# Designing a nanobody against RADIALIS

RADIALIS is a small MYB-like protein of flowering plants, known for its role in floral asymmetry.

Target sequence: MASNSISSSSWTTKQNKQFEKALAVYDKDTPDRWQNIARAVGGKSAEEVKRHYEILVEDLNRIESG

Starting nanobody (VHH): QVQLVESGGGLVQAGGSLRLSCGASGTSGIIYYMGWYRQASGKQRELVASIFFLGDTKYADSVKGRFTISRDNAKNTVYLQMNSLKPEDTAVYYCKARTLLDLERYAYWGQGTQVTVSS

The site is largely helical. It combines hydrophobic and aromatic target residues (L23, W34, I37, Y53, L56, V57, L60) with charged ones (K17, E20, R33, E64) and includes a loop from Y26 to D29. Numbering runs sequentially along each chain, without an antibody numbering scheme.

All structures here are modeled, and the effects on binding are computed estimates that no experiment has tested. Each trial makes substitutions in the binder and is compared with the best design so far, called the reference.

## Trial 1

If we introduce I30→F + R98→E + L103→G, what we see is looser predicted binding. In CDR1, F30 reaches target L23 but gives up the contacts I30 made with target E20. In CDR3, R98 formed a salt bridge with target E64, which the like-charged glutamate cannot replace. G103 gains backbone hydrogen bonds, including one to target E20. The lost bridge is a plausible cost, but the substitutions cannot be judged separately. The starting design remains the reference.

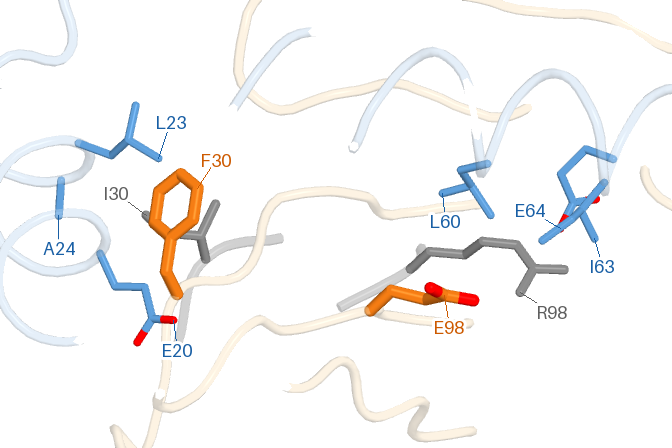
I30→F and R98→E near target E20, L23, A24 and E64, with old side chains in gray, new ones in orange and target residues in blue. Here and below, any dashes link polar atoms that lie close in one sampled model; the text counts only contacts that most of the models share.

## Trial 2

Introduce L54→K and what you get is a steep decline in predicted binding. L54, in CDR2, sits in a pocket formed by target L23, D27, R33, W34 and Y53, and its backbone hydrogen-bonds to that tyrosine. Lysine loses these contacts and brings a positive charge close to target R33, and the binder shifts its pose. The pocket appears to need a nonpolar occupant, and L54 stays.

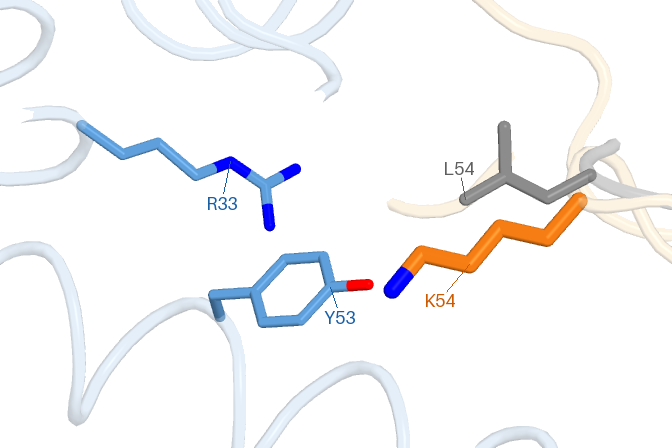
L54→K near target R33 and Y53, with the old binder laid onto the new pose.

## Trial 3

If the binder is given F53→N, it is predicted to bind the target much worse. The CDR2 phenylalanine lies against target L23, A24 and D27. With asparagine, no reliable pose emerges, so there are no new contacts to inspect. A small polar amide probably cannot cover this surface as the ring does. F53 is retained.

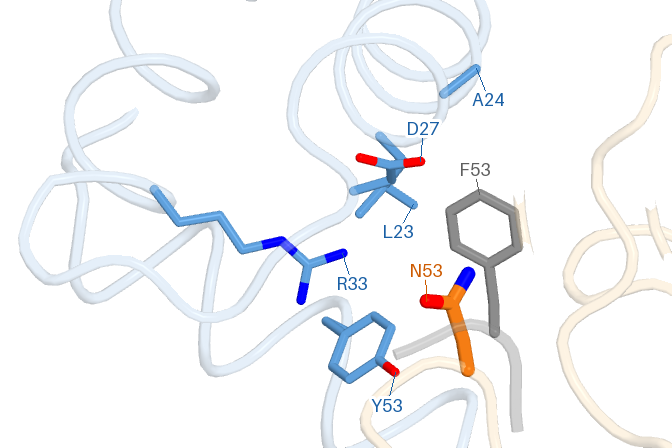
F53→N near target L23, A24 and D27.

## Trial 4

The outcome of I30→F + Y32→L + L54→I + R105→D is a large predicted loss of binding. Binder residues 30 and 32 both lose their hydrogen bonds to target E20, although L32 touches target L56 and L60. I54 stays in the pocket but lets go of target D27. In CDR3, D105 forfeits the arginine's salt bridge to target D59 and hardly meets the target. These losses may add up, and the reference is unchanged.

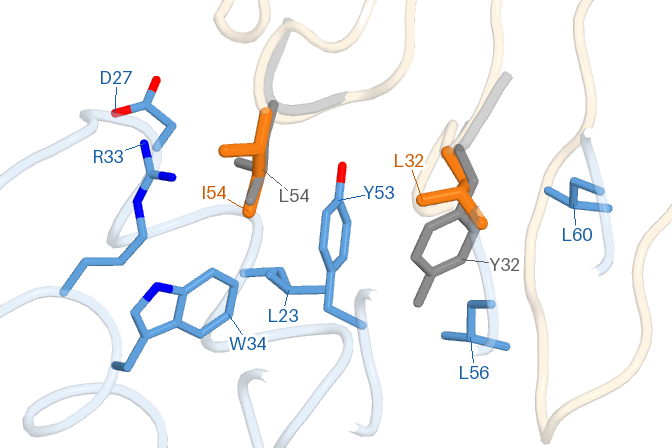
L54→I and Y32→L near target L23, R33, W34, Y53, L56 and L60.

## Trial 5

If we introduce F53→W + L54→I + R105→A, the prediction is much looser binding. The complex cannot be modeled with confidence. Tryptophan adds bulk near target L23, isoleucine moves the branch point of the pocket residue, and alanine removes the bridge to target D59. Any of these could contribute, and none is kept.

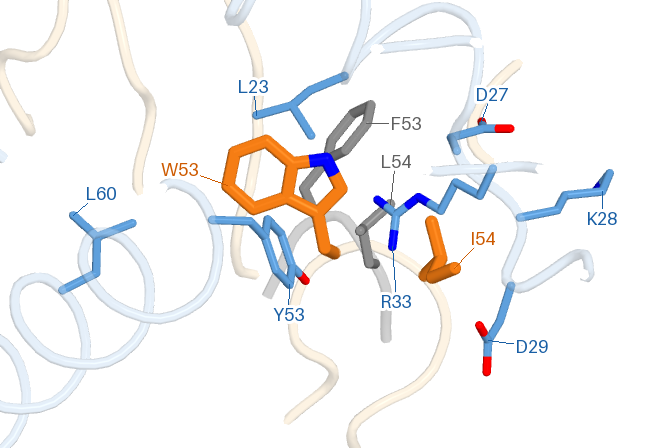
L54→I and F53→W near target L23, D27, R33 and Y53.

## Trial 6

Introduce L54→D and you get a sharp decline in predicted binding. No dependable pose is found. Aspartate might seem a partner for target R33, but it is short, costly to strip of water and would lie near target D27. Since lysine also fares badly, the pocket seems to reject charge of either sign. The reference keeps L54.

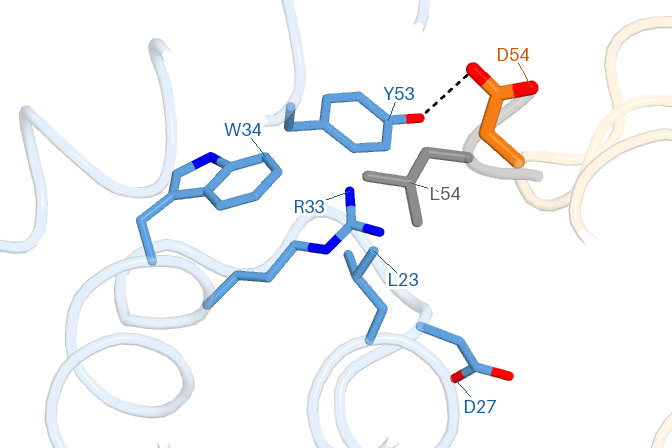
L54→D near target L23, D27, R33, W34 and Y53.

## Trial 7

If the binder is given Y32→S + K58→R + L100→Y + L103→P, it is expected to bind far worse. Its placement becomes uncertain. Binder Y32 and L100 both rested on target L56, while K58 and L103 only grazed the target. Shrinking one packing residue, enlarging the other and constraining CDR3 with proline could each disturb the fit. The set is discarded.

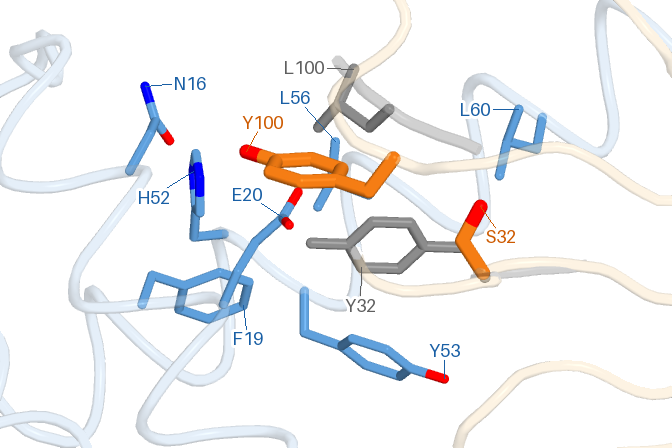
Y32→S and L100→Y near target E20 and L56, with the variant laid onto the earlier design's pose.

## Trial 8

The outcome of Y32→M is a predicted gain in binding. The tyrosine hydrogen-bonded to target E20 and touched target L56, whereas methionine lies against target Y53. Elsewhere, binder K58 gains a hydrogen bond to target S65, and binder L100 leaves target L56. A flexible nonpolar chain may fit this hydrophobic face well enough to outweigh the lost hydrogen bond. The M32 design becomes the reference.

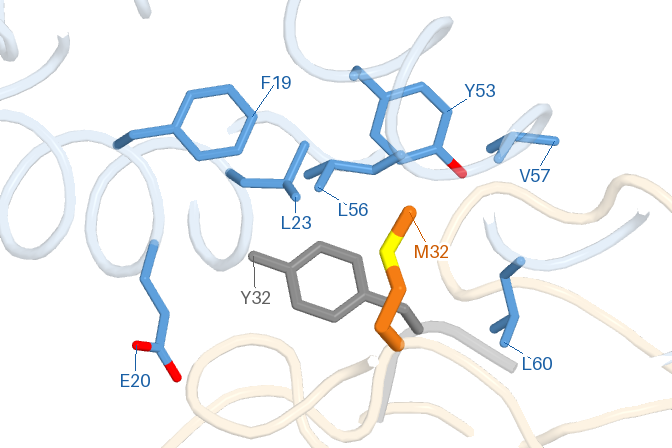
Y32→M near target E20, Y53, L56 and L60.

## Trial 9

If we introduce L100→V, what we see is looser binding in the model. In the reference, this CDR3 leucine rests on target F19 and E20. Valine, one carbon shorter, only brushes E20, and binder L103 loses contact with target L56. Gains elsewhere, including a salt bridge from binder R105 to target D59, do not compensate. Reach seems to matter here, and L100 stays.

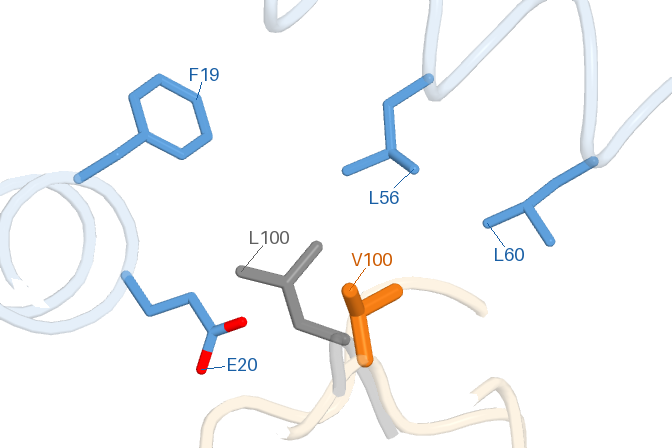
L100→V near target F19, E20 and L56.

## Trial 10

Introduce F52→M + D56→E + L101→I and what you get is an improvement in predicted binding. In CDR2, M52 keeps the ring's contacts with target V57 and L60 but releases N61. Binder D56 scarcely reached target Y53, while the longer E56 packs against it and forms a hydrogen bond. I101, in CDR3, only grazes target E20, and framework N73 gains a hydrogen bond to target D27. The glutamate's reach is an attractive explanation, though it is not tested alone. All three substitutions enter the reference.

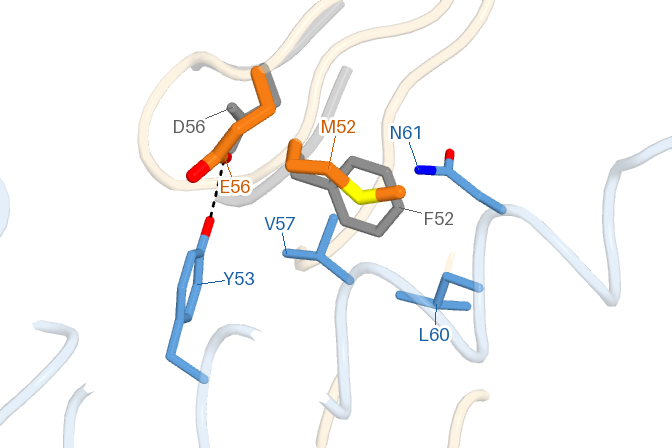
F52→M and D56→E near target Y53, V57, L60 and N61.

## Trial 11

If the binder is given I31→P + L54→F + R98→Y + L103→G, it is predicted to bind the target better. F54 preserves the leucine's pocket contacts and extends them to target K28, D29 and I37. Y98 trades the salt bridge with target E64 for a hydrogen bond and also rests on target L60. G103 keeps a backbone hydrogen bond to target E20 but loses the contact with N16, and residue 31 makes no lasting contact before or after. Fuller occupation of the pocket plausibly helps, although its share is unknown. This design becomes the reference.

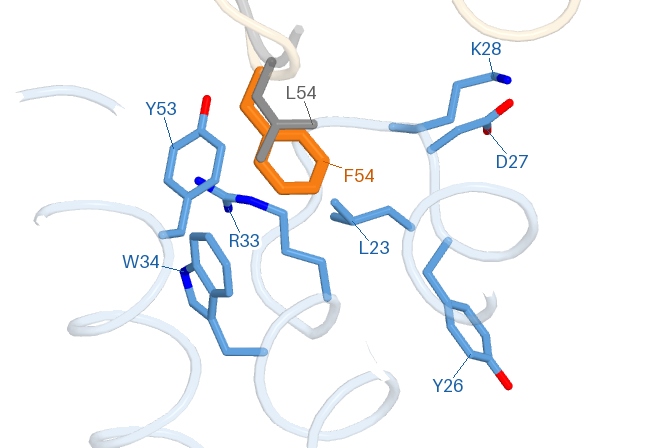
L54→F among target L23, D27, K28, R33, W34 and Y53.

## Trial 12

The outcome of Y33→S is no real change in predicted binding. The CDR1 tyrosine lies against target L60 and E64, and serine replaces this packing with a hydrogen bond to E64. Binder S50 also bonds to that glutamate, while binder Y37, K96 and Y98 lose their polar links to it. One network apparently substitutes for another. The reference keeps Y33.

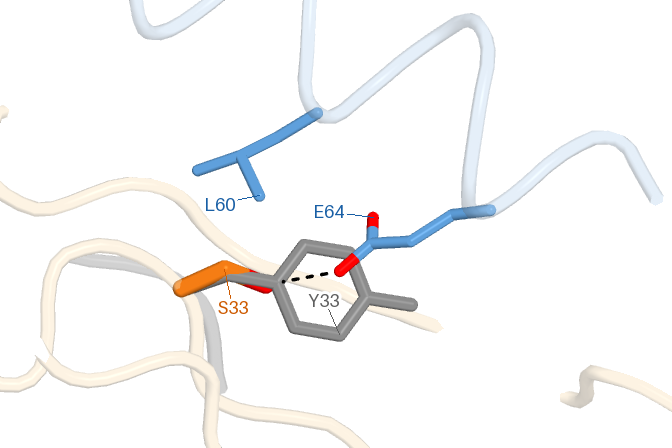
Y33→S near target L60 and E64.

## Trial 13

If we introduce Y33→F, the model shows steady binding. Phenylalanine still touches target E64 but no longer L60. Together with the serine result, this suggests that neither the tyrosine's hydroxyl nor its ring is essential. The reference is unchanged.

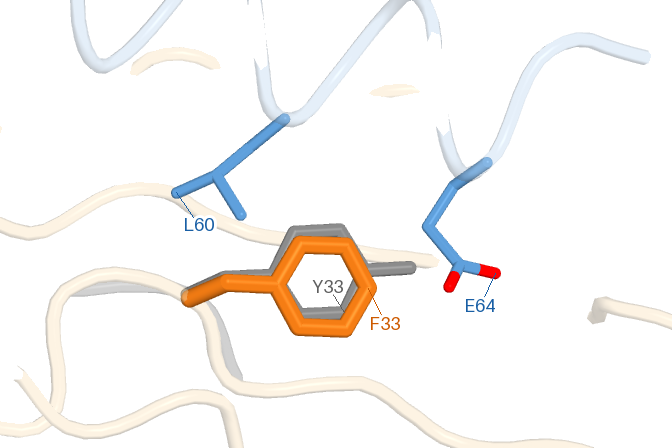
Y33→F near target L60 and E64.

## Trial 14

Introduce M32→Y + Y98→K + L100→V + G103→L and you get a large decline in predicted binding. The model yields no trustworthy pose. The set undoes the favorable methionine of trial 8 and repeats the shortening of trial 9. It also removes a ring from target L60 and E64 and restores a side chain near target E20. The first two changes are reasonable suspects, though their effects here are not isolated. None is kept.

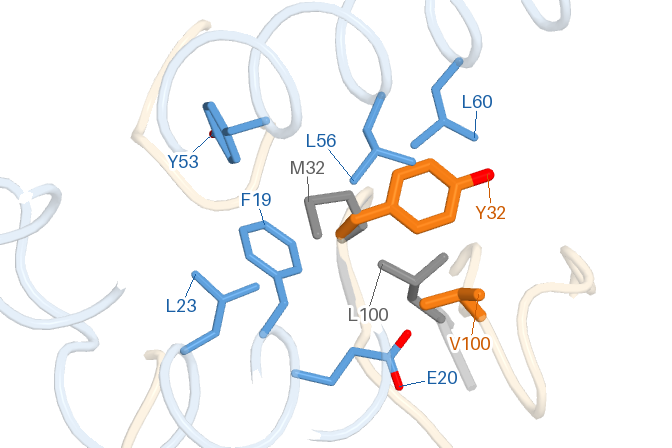
M32→Y and L100→V near target E20, Y53, L56 and L60, with the variant laid onto the earlier design's pose.

## Trial 15

If the binder is given Y33→D + F54→S + E56→T + G103→N, it is expected to bind much worse. No binding arrangement can be assigned with confidence. Serine would leave the pocket largely empty, D33 would bring negative charge near target E64, and T56 may fall short of target Y53. N103 replaces a flexible glycine beside target E20. The pocket change fits earlier results but cannot take sole blame. The reference stands.

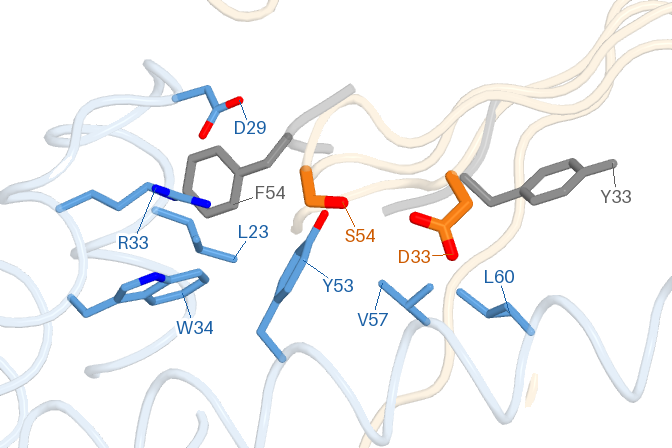
F54→S and Y33→D near target L23, R33, W34, Y53 and L60, with the variant laid onto the earlier design's pose.

## Trial 16

The outcome of D102→E is essentially unchanged predicted binding. Both CDR3 residues touch target T13 and K17 and hydrogen-bond through the backbone to target E20. Glutamate loses the salt bridge to K17 but also avoids the aspartate's close approach to the like-charged E20. These effects may cancel, and D102 stays.

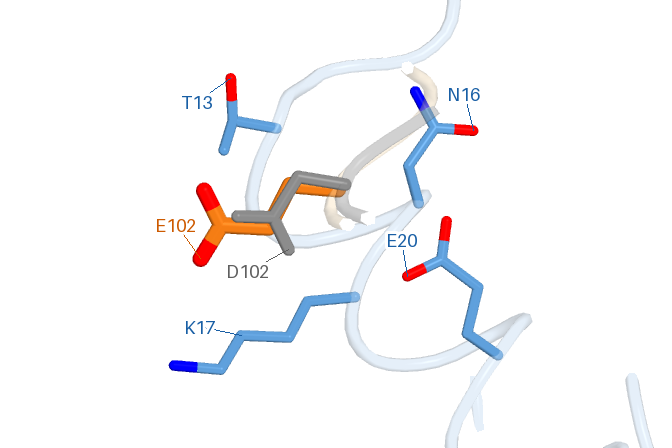
D102→E near target T13, K17 and E20.

## Trial 17

If we introduce Y98→R, what we see is steady predicted binding. Arginine packs against target L60 and E64 as tyrosine does, with a salt bridge to E64 in place of the hydrogen bond. Either long side chain appears to serve, which suggests that the gain in trial 11 owes more to its other substitutions. Y98 is retained.

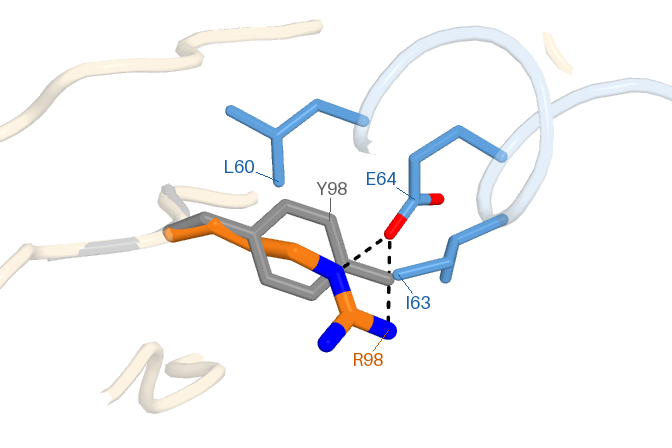
Y98→R near target L60, I63 and E64.

## Trial 18

Introduce F53→L + K58→R + Y98→T and what you get is a steep decline in predicted binding. L53 holds target L23 but loses D27, and neighboring binder F54 loses target K28 and D29. R58 adds a hydrogen bond to the backbone of target N61. T98 still hydrogen-bonds to target E64 but no longer packs against it. A weaker grip on the target loop would agree with trial 3, although the other substitutions may contribute. The reference is unchanged.

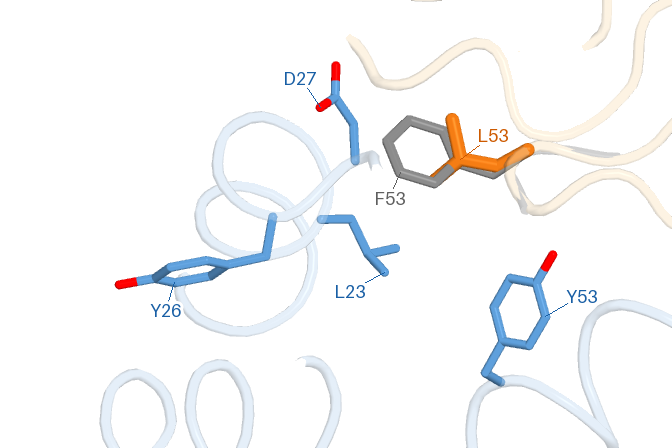
F53→L near target L23, Y26 and D27.

## The best design

The best design is that of trial 11, which carries I31→P + Y32→M + F52→M + L54→F + D56→E + R98→Y + L101→I + L103→G. It is predicted to bind far better than the starting nanobody, and its interface is modeled with confidence.

Final sequence: QVQLVESGGGLVQAGGSLRLSCGASGTSGIPMYMGWYRQASGKQRELVASIMFFGETKYADSVKGRFTISRDNAKNTVYLQMNSLKPEDTAVYYCKAYTLIDGERYAYWGQGTQVTVSS

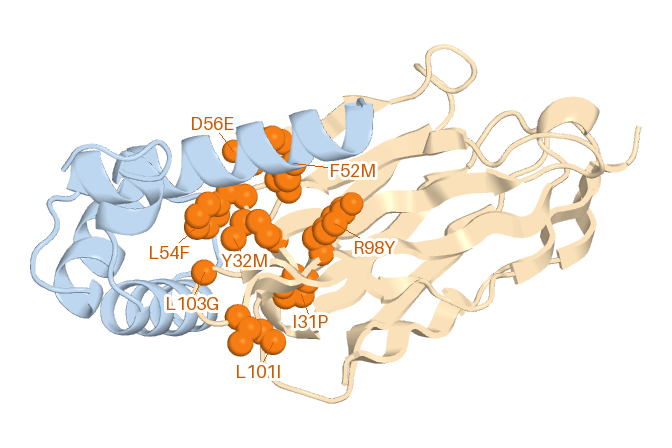
The final complex, with the target in pale blue, the binder in pale orange and side chains that differ from the start as orange spheres.

## What this target asks of a binder

The predictions favor an aromatic pair in CDR2. Binder F53 covers target L23 and D27, while F54 fills the pocket bounded by target L23, R33, W34, I37 and Y53. Charge at binder position 54 and a small polar residue at 53 are strongly disfavored.

Along the target helix from Y53 to L60, the models favor methionine over tyrosine at binder position 32, and leucine over the shorter valine at 100. Binder M52 and a glutamate at 56 that reaches target Y53 are favored as part of a group.

Target E64 is met by hydrogen-bond donors and positive charge from binder Y37, K96 and either tyrosine or arginine at 98. Acidic residues nearby appear only in designs predicted to bind worse, so they are best avoided. Near target E20, the backbone of binder residues 102 and 103 supplies the hydrogen bonds. The predictions leave room for variation at binder position 33, which accepts tyrosine, phenylalanine or serine, and at 102, which accepts either acidic residue.